Shaping an antibody to the DUF5071 domain-containing protein of Lysinibacillus telephonicus

This site asks a binder to handle several kinds of chemistry at once. Greasy phenylalanines and prolines lie beside loop backbone that can form hydrogen bonds, while the neighbouring helices carry both acidic and basic side chains. An antibody has to cover the nonpolar surface without stranding polar groups or crowding like charges. The target is the DUF5071 domain-containing protein from Lysinibacillus telephonicus, possibly a single domain of it, and the binder is an antibody Fv.

Target sequence: MKYILRKQFEEKHMIEAEKILNHLTLTSDNAEPHLLQLFQLLKDGKISLTNQIAEVMLRFPTEITPFLFDVFGNLEESVDLKAACLQLLVPNVPFFVKIALEDELQRIANNPTEEEKGINLDKKAHEVLNGFI

Starting binder: VH: DVQLQESGPSLVKPSQTLSLTCSVTGDSMRGPLWSWIRKFPGNRLEYMGYVRRNGKTFYNPSLKSRISITRDTSKNQYYLDLNSVTTEDTATYYCANDYKFYWGQGTLVTVSA VL: DIVLTQSPATLSVTPGNSVSLSCRASQSVNRNLHWYQQKSHESPRLLIKYAETRASGIPSRFRGRGRGTRFRLSINSVETEDFGMYFCQQAQSRLSTFGGGTKLEIK

Co-folded model of the target and the binder:
Amino acid sequence: MKYILRKQFEEKHMIEAEKILNHLTLTSDNAEPHLLQLFQLLKDGKISLTNQIAEVMLRFPTEITPFLFDVFGNLEESVDLKAACLQLLVPNVPFFVKIALEDELQRIANNPTEEEKGINLDKKAHEVLNGFI
Amino acid sequence: DVQLQESGPSLVKPSQTLSLTCSVTGDSMRGPLWSWIRKFPGNRLEYMGYVRRNGKTFYNPSLKSRISITRDTSKNQYYLDLNSVTTEDTATYYCANDYKFYWGQGTLVTVSA
Amino acid sequence: DIVLTQSPATLSVTPGNSVSLSCRASQSVNRNLHWYQQKSHESPRLLIKYAETRASGIPSRFRGRGRGTRFRLSINSVETEDFGMYFCQQAQSRLSTFGGGTKLEIK
Repeated sequence: MKYILRKQFEEKHMIEAEKILNHLTLTSDNAEPHLLQLFQLLKDGKISLTNQIAEVMLRFPTEITPFLFDVFGNLEESVDLKAACLQLLVPNVPFFVKIALEDELQRIANNPTEEEKGINLDKKAHEVLNGFI
Repeated sequence: DVQLQESGPSLVKPSQTLSLTCSVTGDSMRGPLWSWIRKFPGNRLEYMGYVRRNGKTFYNPSLKSRISITRDTSKNQYYLDLNSVTTEDTATYYCANDYKFYWGQGTLVTVSA
Repeated sequence: DIVLTQSPATLSVTPGNSVSLSCRASQSVNRNLHWYQQKSHESPRLLIKYAETRASGIPSRFRGRGRGTRFRLSINSVETEDFGMYFCQQAQSRLSTFGGGTKLEIK
């Protein structure tokens, strides 16, 4: 019972995400409302940030900037989401976005929370910062 | 609506300091980066460096610490100083904003004895 | 430094024909590549930002494509006003760099 309900919950959100990704792939018009829906699914932990989702998001570098600020500006944000953003989005965004995130990445690298250190987010932040050159 | 305008001398003697001003109108300089770019005779473009809103700078290593970029937010201006110029510094100098793609009109500076 | 190599250096075309200009990066710049036109005695004019997005007011005959290390600017049905220099710029790294340019001239 509980396993079946969890699987139906995951399928519902993946279907919702697929509709959003298809719209964003077929057109760039009115992207922001669809991107906002996608951001909410990611922040609520209803879907994971995958390579496929990241590749679509990177087509909209200006529009994803507030999402990145929200993720890295929130100490209570999921460390798994932060790790995925560091791996899949931050290395690929325009330099003006990278430099706007630099102070928080330096905080993670040098003064991580216990949860952040537990998943080596500090080491990942160091690696990303070293690539900003 | 938004304009960047370079001002300063058009002729500078070798070994002197080249000093330029970028005046920004129609914007309160809220962007993260404010830069200087130059175009040499022969159409080669070179990114010289930037100043951030918080005053921190980055300089192209090729300029060997000859460069200084500063800002004055109360005047909506930022500045380029290039020390110890040679004839190889003859170029058209542009101020620019990287995130909104604003460019000044450019000013030709000739370095000649 | 990320080196951008533009080719060809010069491209001669009869108005009405279509052309494609190439920009190759020495390492990935993702989609952080911009195309400019510069005519004599003018500042650079942004044509394409982030590899594929036309800037405001740019005619649809200009189209950018590419991702990573290989990029192209296409001009369909070249008009006499299109002759001049074309530059690519990468904004992936702290030190932004430009290509050497392609001169588009009348055949």

Every structure and effect described here comes from computer prediction, not from measurement. Numbering runs sequentially along each chain, without an antibody scheme. Binder residues are marked heavy-chain or light-chain, and unmarked residues belong to the target. Each design is built on and compared with the incumbent, the best design so far.

At the outset, the heavy chain lies against F95, F96 and I99. The light chain follows the loop from P91 to P94 and reaches E55, R59 and P61 on one side and E102 and F132 on the other.

Light-chain R94Y, in CDR-L3, has a neutral predicted influence on binding. The arginine rests against F95 and forms a salt bridge with E102. The tyrosine hydrogen-bonds to E102 instead, lies against K98, I99 and F132, and keeps the main-chain bond to F132. Added packing plausibly offsets the lost charge pair. The starting design remains the incumbent.

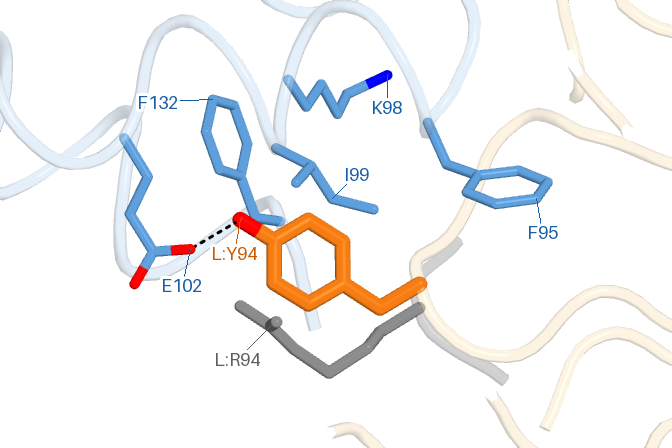
Light-chain R94Y, with the old side chain gray, the new one orange and target F95, K98, I99, E102 and F132 blue. These views use one predicted model apiece and draw its polar contacts as dashes; a bond that most other predictions lack is treated as absent in the text.

Light-chain Y50K in CDR-L2, combined with light-chain S93G in CDR-L3, is likely to be highly detrimental to binding. In the incumbent, the tyrosine covers P61 and P94, while the serine only grazes F95, F132 and I133. The mutant cannot be placed reliably on the target, so its contacts are unknown. Losing an aromatic face against prolines could be costly, as could glycine's flexibility, but the effects cannot be separated. Both mutations are dropped.

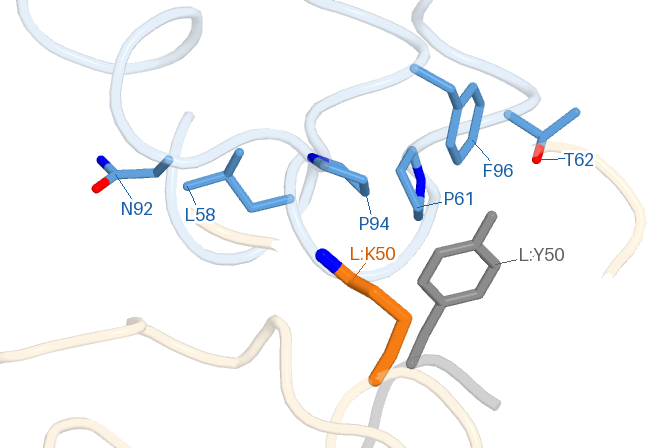
Light-chain Y50K with target L58, P61, T62, N92, P94 and F96.

Assuming the binder acquires light-chain Q92F, in CDR-L3, the complex is predicted to be more stable. The glutamine hydrogen-bonds to the backbone of P91. The phenylalanine instead lies against P91 and N92, keeping the bond from its own backbone to K98. Light-chain S93 and R94 now engage I133, and heavy-chain L33 meets F95, although light-chain N32 loses its bond to V93. A ring of this shape seems to repay the lost hydrogen bonds through better packing. This design becomes the incumbent.

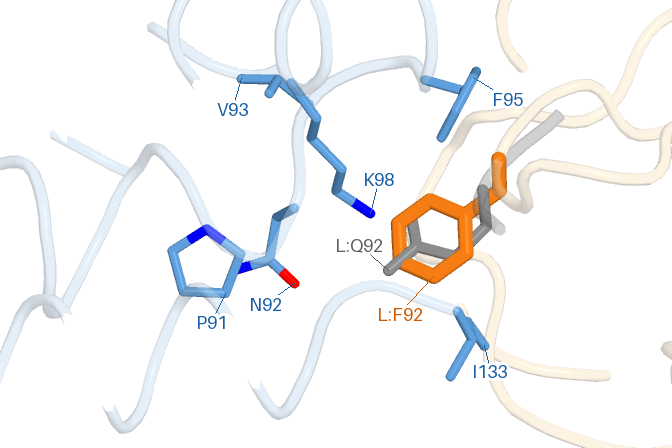
Light-chain Q92F with target P91, N92, V93, F95, K98 and I133.

If light-chain S93N is tested, it should come out behind the incumbent. The serine sits against I133, whereas the asparagine only brushes I133 and F95. The larger amide may fit this nonpolar spot poorly. A new salt bridge between heavy-chain R52 and E102 accompanies the change but does not rescue it, and the serine stays.

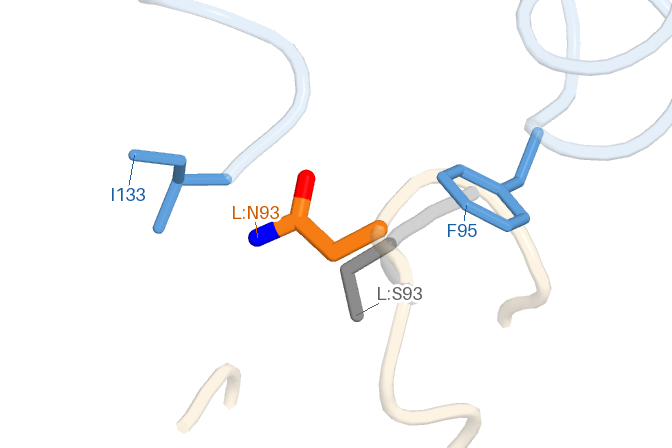
Light-chain S93N with target F95 and I133.

Light-chain A91V, also in CDR-L3, is predicted to favor binding. Alanine and valine make the same main-chain hydrogen bond with F95. Elsewhere, heavy-chain R52 pairs with E102 and heavy-chain L33 leaves F95. These contacts do not clearly explain the gain, though a branched side chain might steady the loop. The incumbent now carries light-chain V91 and F92.

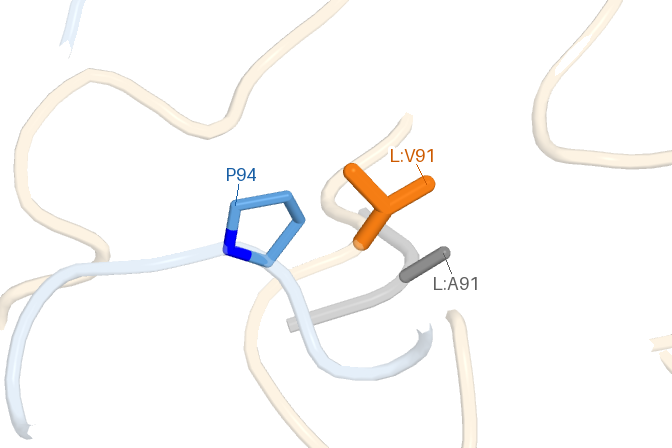
Light-chain A91V with target P94.

Light-chain R31N, in CDR-L1, is likely neutral for binding relative to the incumbent. The arginine has mixed surroundings: it forms a salt bridge with E55 but also leans on the like-charged R59. Asparagine gives up both the attraction and the repulsion and hydrogen-bonds to the backbone of L58, while the backbone of heavy-chain Y99 gains a bond to T62. The exchange appears to balance, and the arginine is retained.

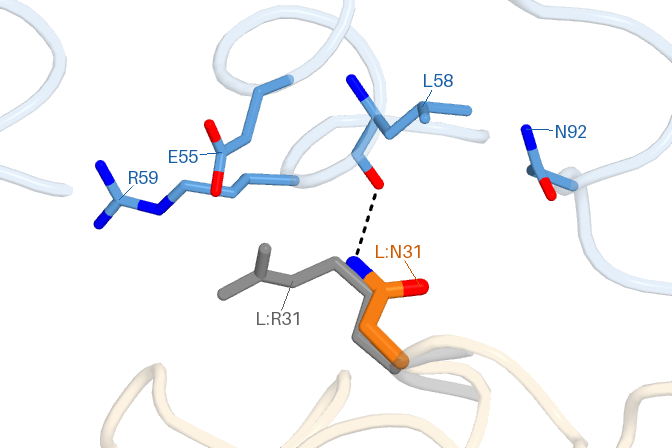
Light-chain R31N with target E55, L58, R59 and N92.

With light-chain F92D, the complex is expected to be less stable. The phenylalanine lies against N92 and I133 in the incumbent, with its backbone bonded to K98. Aspartate makes only glancing contact with V93, F95 and K98, and no salt bridge to that lysine appears. A short, charged side chain probably cannot replace the ring's packing, even though light-chain N32 regains its bond to V93. The incumbent stands.

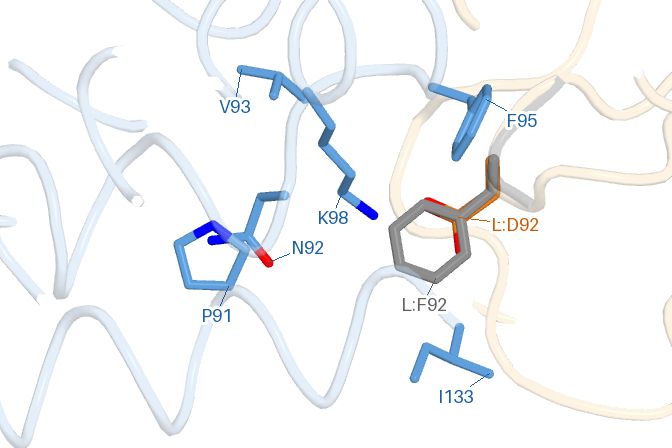
Light-chain F92D with target P91, N92, V93, F95, K98 and I133.

Heavy-chain Y99F, in CDR-H3, should come out level with the incumbent. Either ring rests against F96, which suggests that the tyrosine hydroxyl contributes little here. The mutation is not carried forward.

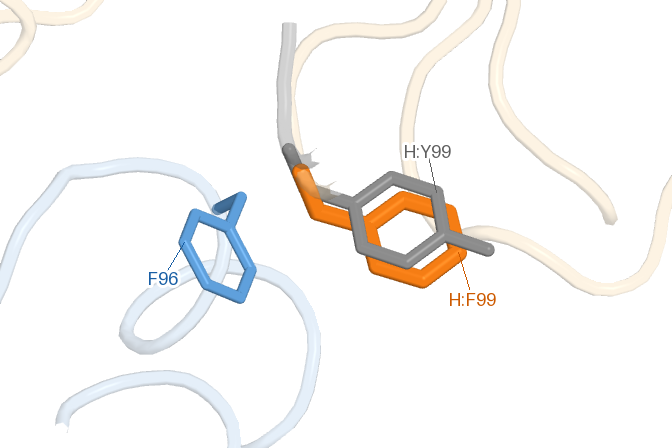
Heavy-chain Y99F with target F96.

Light-chain N32Y, in CDR-L1, disfavors binding in the prediction. The asparagine hydrogen-bonds to the backbone of N92 and touches P94. Tyrosine keeps those interactions, adds a bond to the backbone of L58 and spreads over N92 and V93, while light-chain N30 loses its packing against N92. The added contacts do not account for a decline; perhaps the bulky ring crowds its neighbours. The asparagine stays.

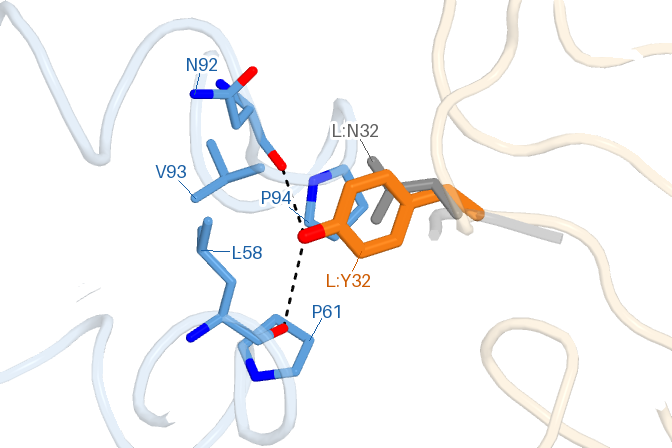
Light-chain N32Y with target L58, P61, N92, V93 and P94.

Light-chain F92W is likely to be strongly detrimental relative to the incumbent. Tryptophan still covers N92 and I133 and also reaches P91, but the backbone hydrogen bond to K98 disappears. The larger ring may push the loop out of position, which would mean that size matters here as well as aromatic character. The mutation is discarded.

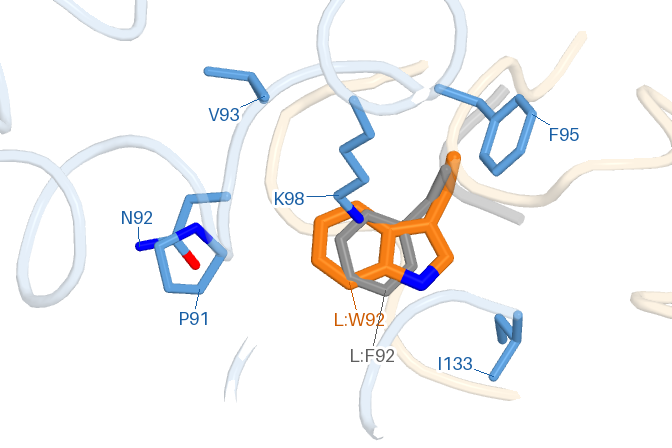
Light-chain F92W with target P91, N92, V93, F95, K98 and I133.

Should the binder acquire light-chain F92K, the modelled complex becomes far less stable. Lysine merely skims P91, F95 and K98, losing both the packing against N92 and I133 and the backbone bond. Its charge near K98 may add to the cost, but since aspartate also falls behind, the missing ring is the likelier common cause. Phenylalanine is kept.

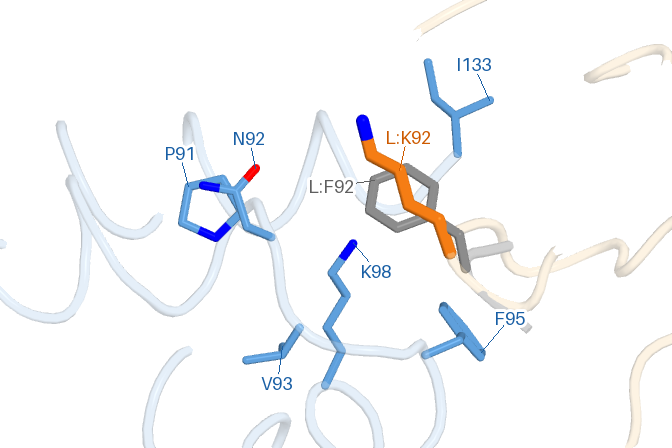
Light-chain F92K with target P91, N92, V93, F95, K98 and I133.

If light-chain R31G and light-chain F92Q are tested together, they should finish far behind the incumbent. Glycine makes no lasting contact where arginine met E55 and R59, and light-chain R67, in the framework, also loses its salt bridge with E55. The restored glutamine bonds to the backbone of P91 in place of the ring's packing. The earlier preference for phenylalanine suggests that this reversal contributes, but the share of each mutation is unknown. Neither is kept.

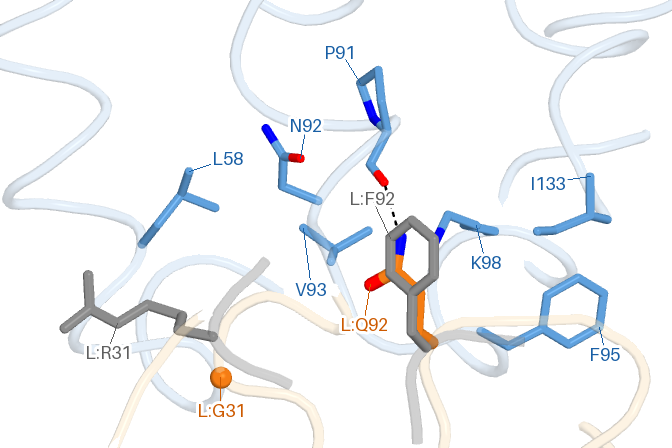
Light-chain F92Q and R31G with target L58, P91, N92, V93, F95, K98 and I133.

Light-chain R31E is predicted to disfavor binding strongly. Glutamate loses the salt bridge with E55 and the contact with R59, and is left just grazing L58. It might have paired with R59, but no such pair forms. Because neutral asparagine is tolerated, the likely problem is a negative charge near E55 with no compensating bond. The incumbent is unchanged.

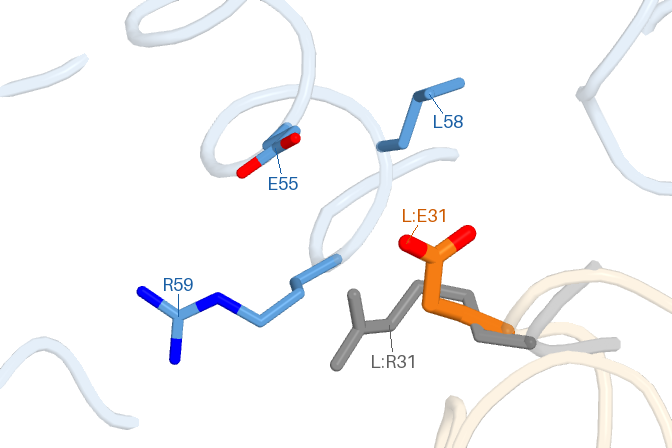
Light-chain R31E with target E55, L58 and R59.

Light-chain F92Q together with light-chain S93T is likely detrimental to binding. Glutamine again trades ring packing for a bond to the backbone of P91, and threonine has only a slight touch on I133 and F95. Light-chain N30 and N32 gain bonds to the target backbone, and light-chain R94 pairs with E102. These polar gains apparently fail to make up for looser packing at I133, which both mutated positions give up. The pair is set aside.

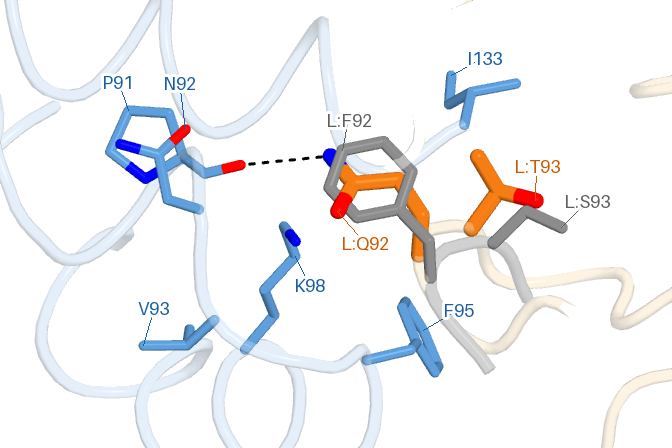
Light-chain F92Q and S93T with target P91, N92, V93, F95, K98 and I133.

Assuming the binder acquires heavy-chain Y50L, in CDR-H2, the complex is expected to be about as stable as before. Tyrosine lies against F95, while leucine hardly reaches it. That contact seems dispensable, perhaps because CDR-L3 also holds F95. With nothing gained, the tyrosine remains.

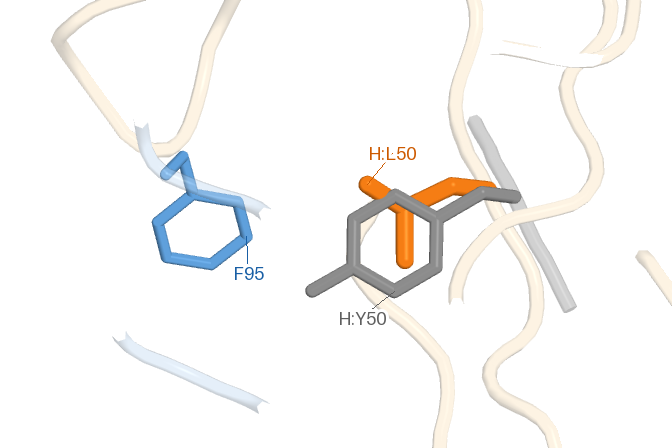
Heavy-chain Y50L with target F95.

Heavy-chain Y99E combined with light-chain T53D should come out ahead of the incumbent. The glutamate keeps the tyrosine's contact with F96 and extends to T62. In CDR-L2, the threonine has no consistent partner, whereas the aspartate forms a salt bridge with R59. Heavy-chain R52 meanwhile loses its pairing with E102. Supplying R59 with a counter-charge is a plausible benefit, but neither mutation is tried alone, so the credit belongs to the pair. Both enter the incumbent.

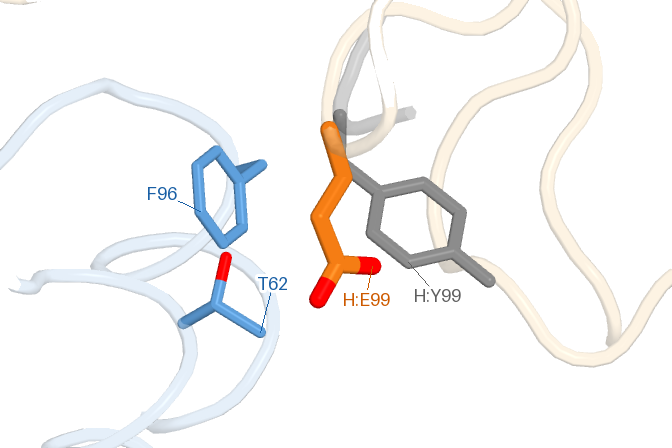
Heavy-chain Y99E with target T62 and F96.

Light-chain R31A disfavors binding according to the prediction. The arginine now lies along L58 and R59, which alanine scarcely reaches. The salt bridges from light-chain D53 to R59 and from light-chain R67 to E55 both vanish, as does the contact of heavy-chain E99 with T62. Light-chain Y50 and E52 settle against R59, and heavy-chain R52 regains E102, without making good the loss. Arginine, or an asparagine bonded to L58, may anchor this edge in a way that alanine cannot. The incumbent holds.

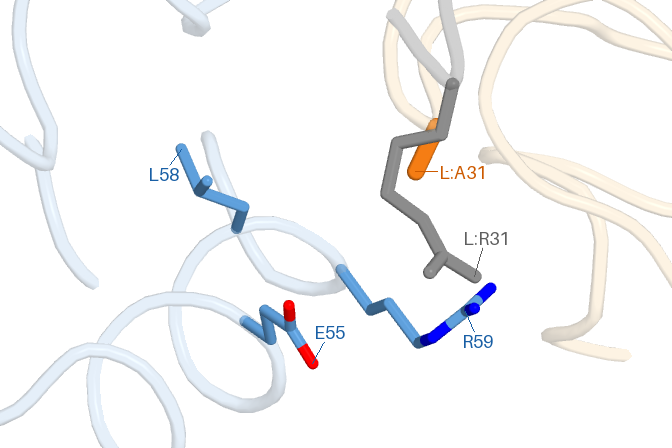
Light-chain R31A with target E55, L58 and R59.

The best design overall carries light-chain T53D, A91V and Q92F with heavy-chain Y99E. It is predicted to bind far better than the starting antibody, and its interface is modelled with confidence.

Final binder: VH: DVQLQESGPSLVKPSQTLSLTCSVTGDSMRGPLWSWIRKFPGNRLEYMGYVRRNGKTFYNPSLKSRISITRDTSKNQYYLDLNSVTTEDTATYYCANDEKFYWGQGTLVTVSA VL: DIVLTQSPATLSVTPGNSVSLSCRASQSVNRNLHWYQQKSHESPRLLIKYAEDRASGIPSRFRGRGRGTRFRLSINSVETEDFGMYFCQQVFSRLSTFGGGTKLEIK

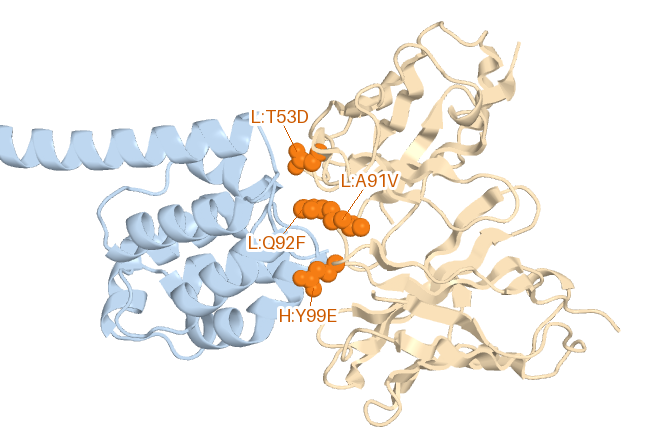
The whole final complex, with the target pale blue, the binder pale orange and the side chains that differ from the start as orange spheres.

Against this target, the predictions favor a closely fitted CDR-L3. That means valine at light-chain 91, with its backbone bonded to F95, phenylalanine at light-chain 92 against N92 and I133, and a small serine at light-chain 93. Light-chain 94 accepts arginine or tyrosine. Along the target loop, light-chain N30 and N32 supply hydrogen bonds to N92, and light-chain Y50 covers P61 and P94, though its role is not tested alone.

At the charged edge, the predictions favor arginine or asparagine at light-chain 31, with light-chain R67 facing E55. Light-chain D53 opposite R59 is favored in combination with heavy-chain E99 near T62 and F96. Heavy-chain P32, L33, Y50 and R52 cover F96, F95 and I99, and the heavy chain tolerates the changes tried at 50 and 99.

The predictions argue against aspartate, lysine or tryptophan at light-chain 92, asparagine at light-chain 93, tyrosine at light-chain 32, and glutamate or alanine at light-chain 31. They also argue against making light-chain Y50K and S93G together. Throughout, a side chain of suitable size and charge appears to matter more than simply adding contacts.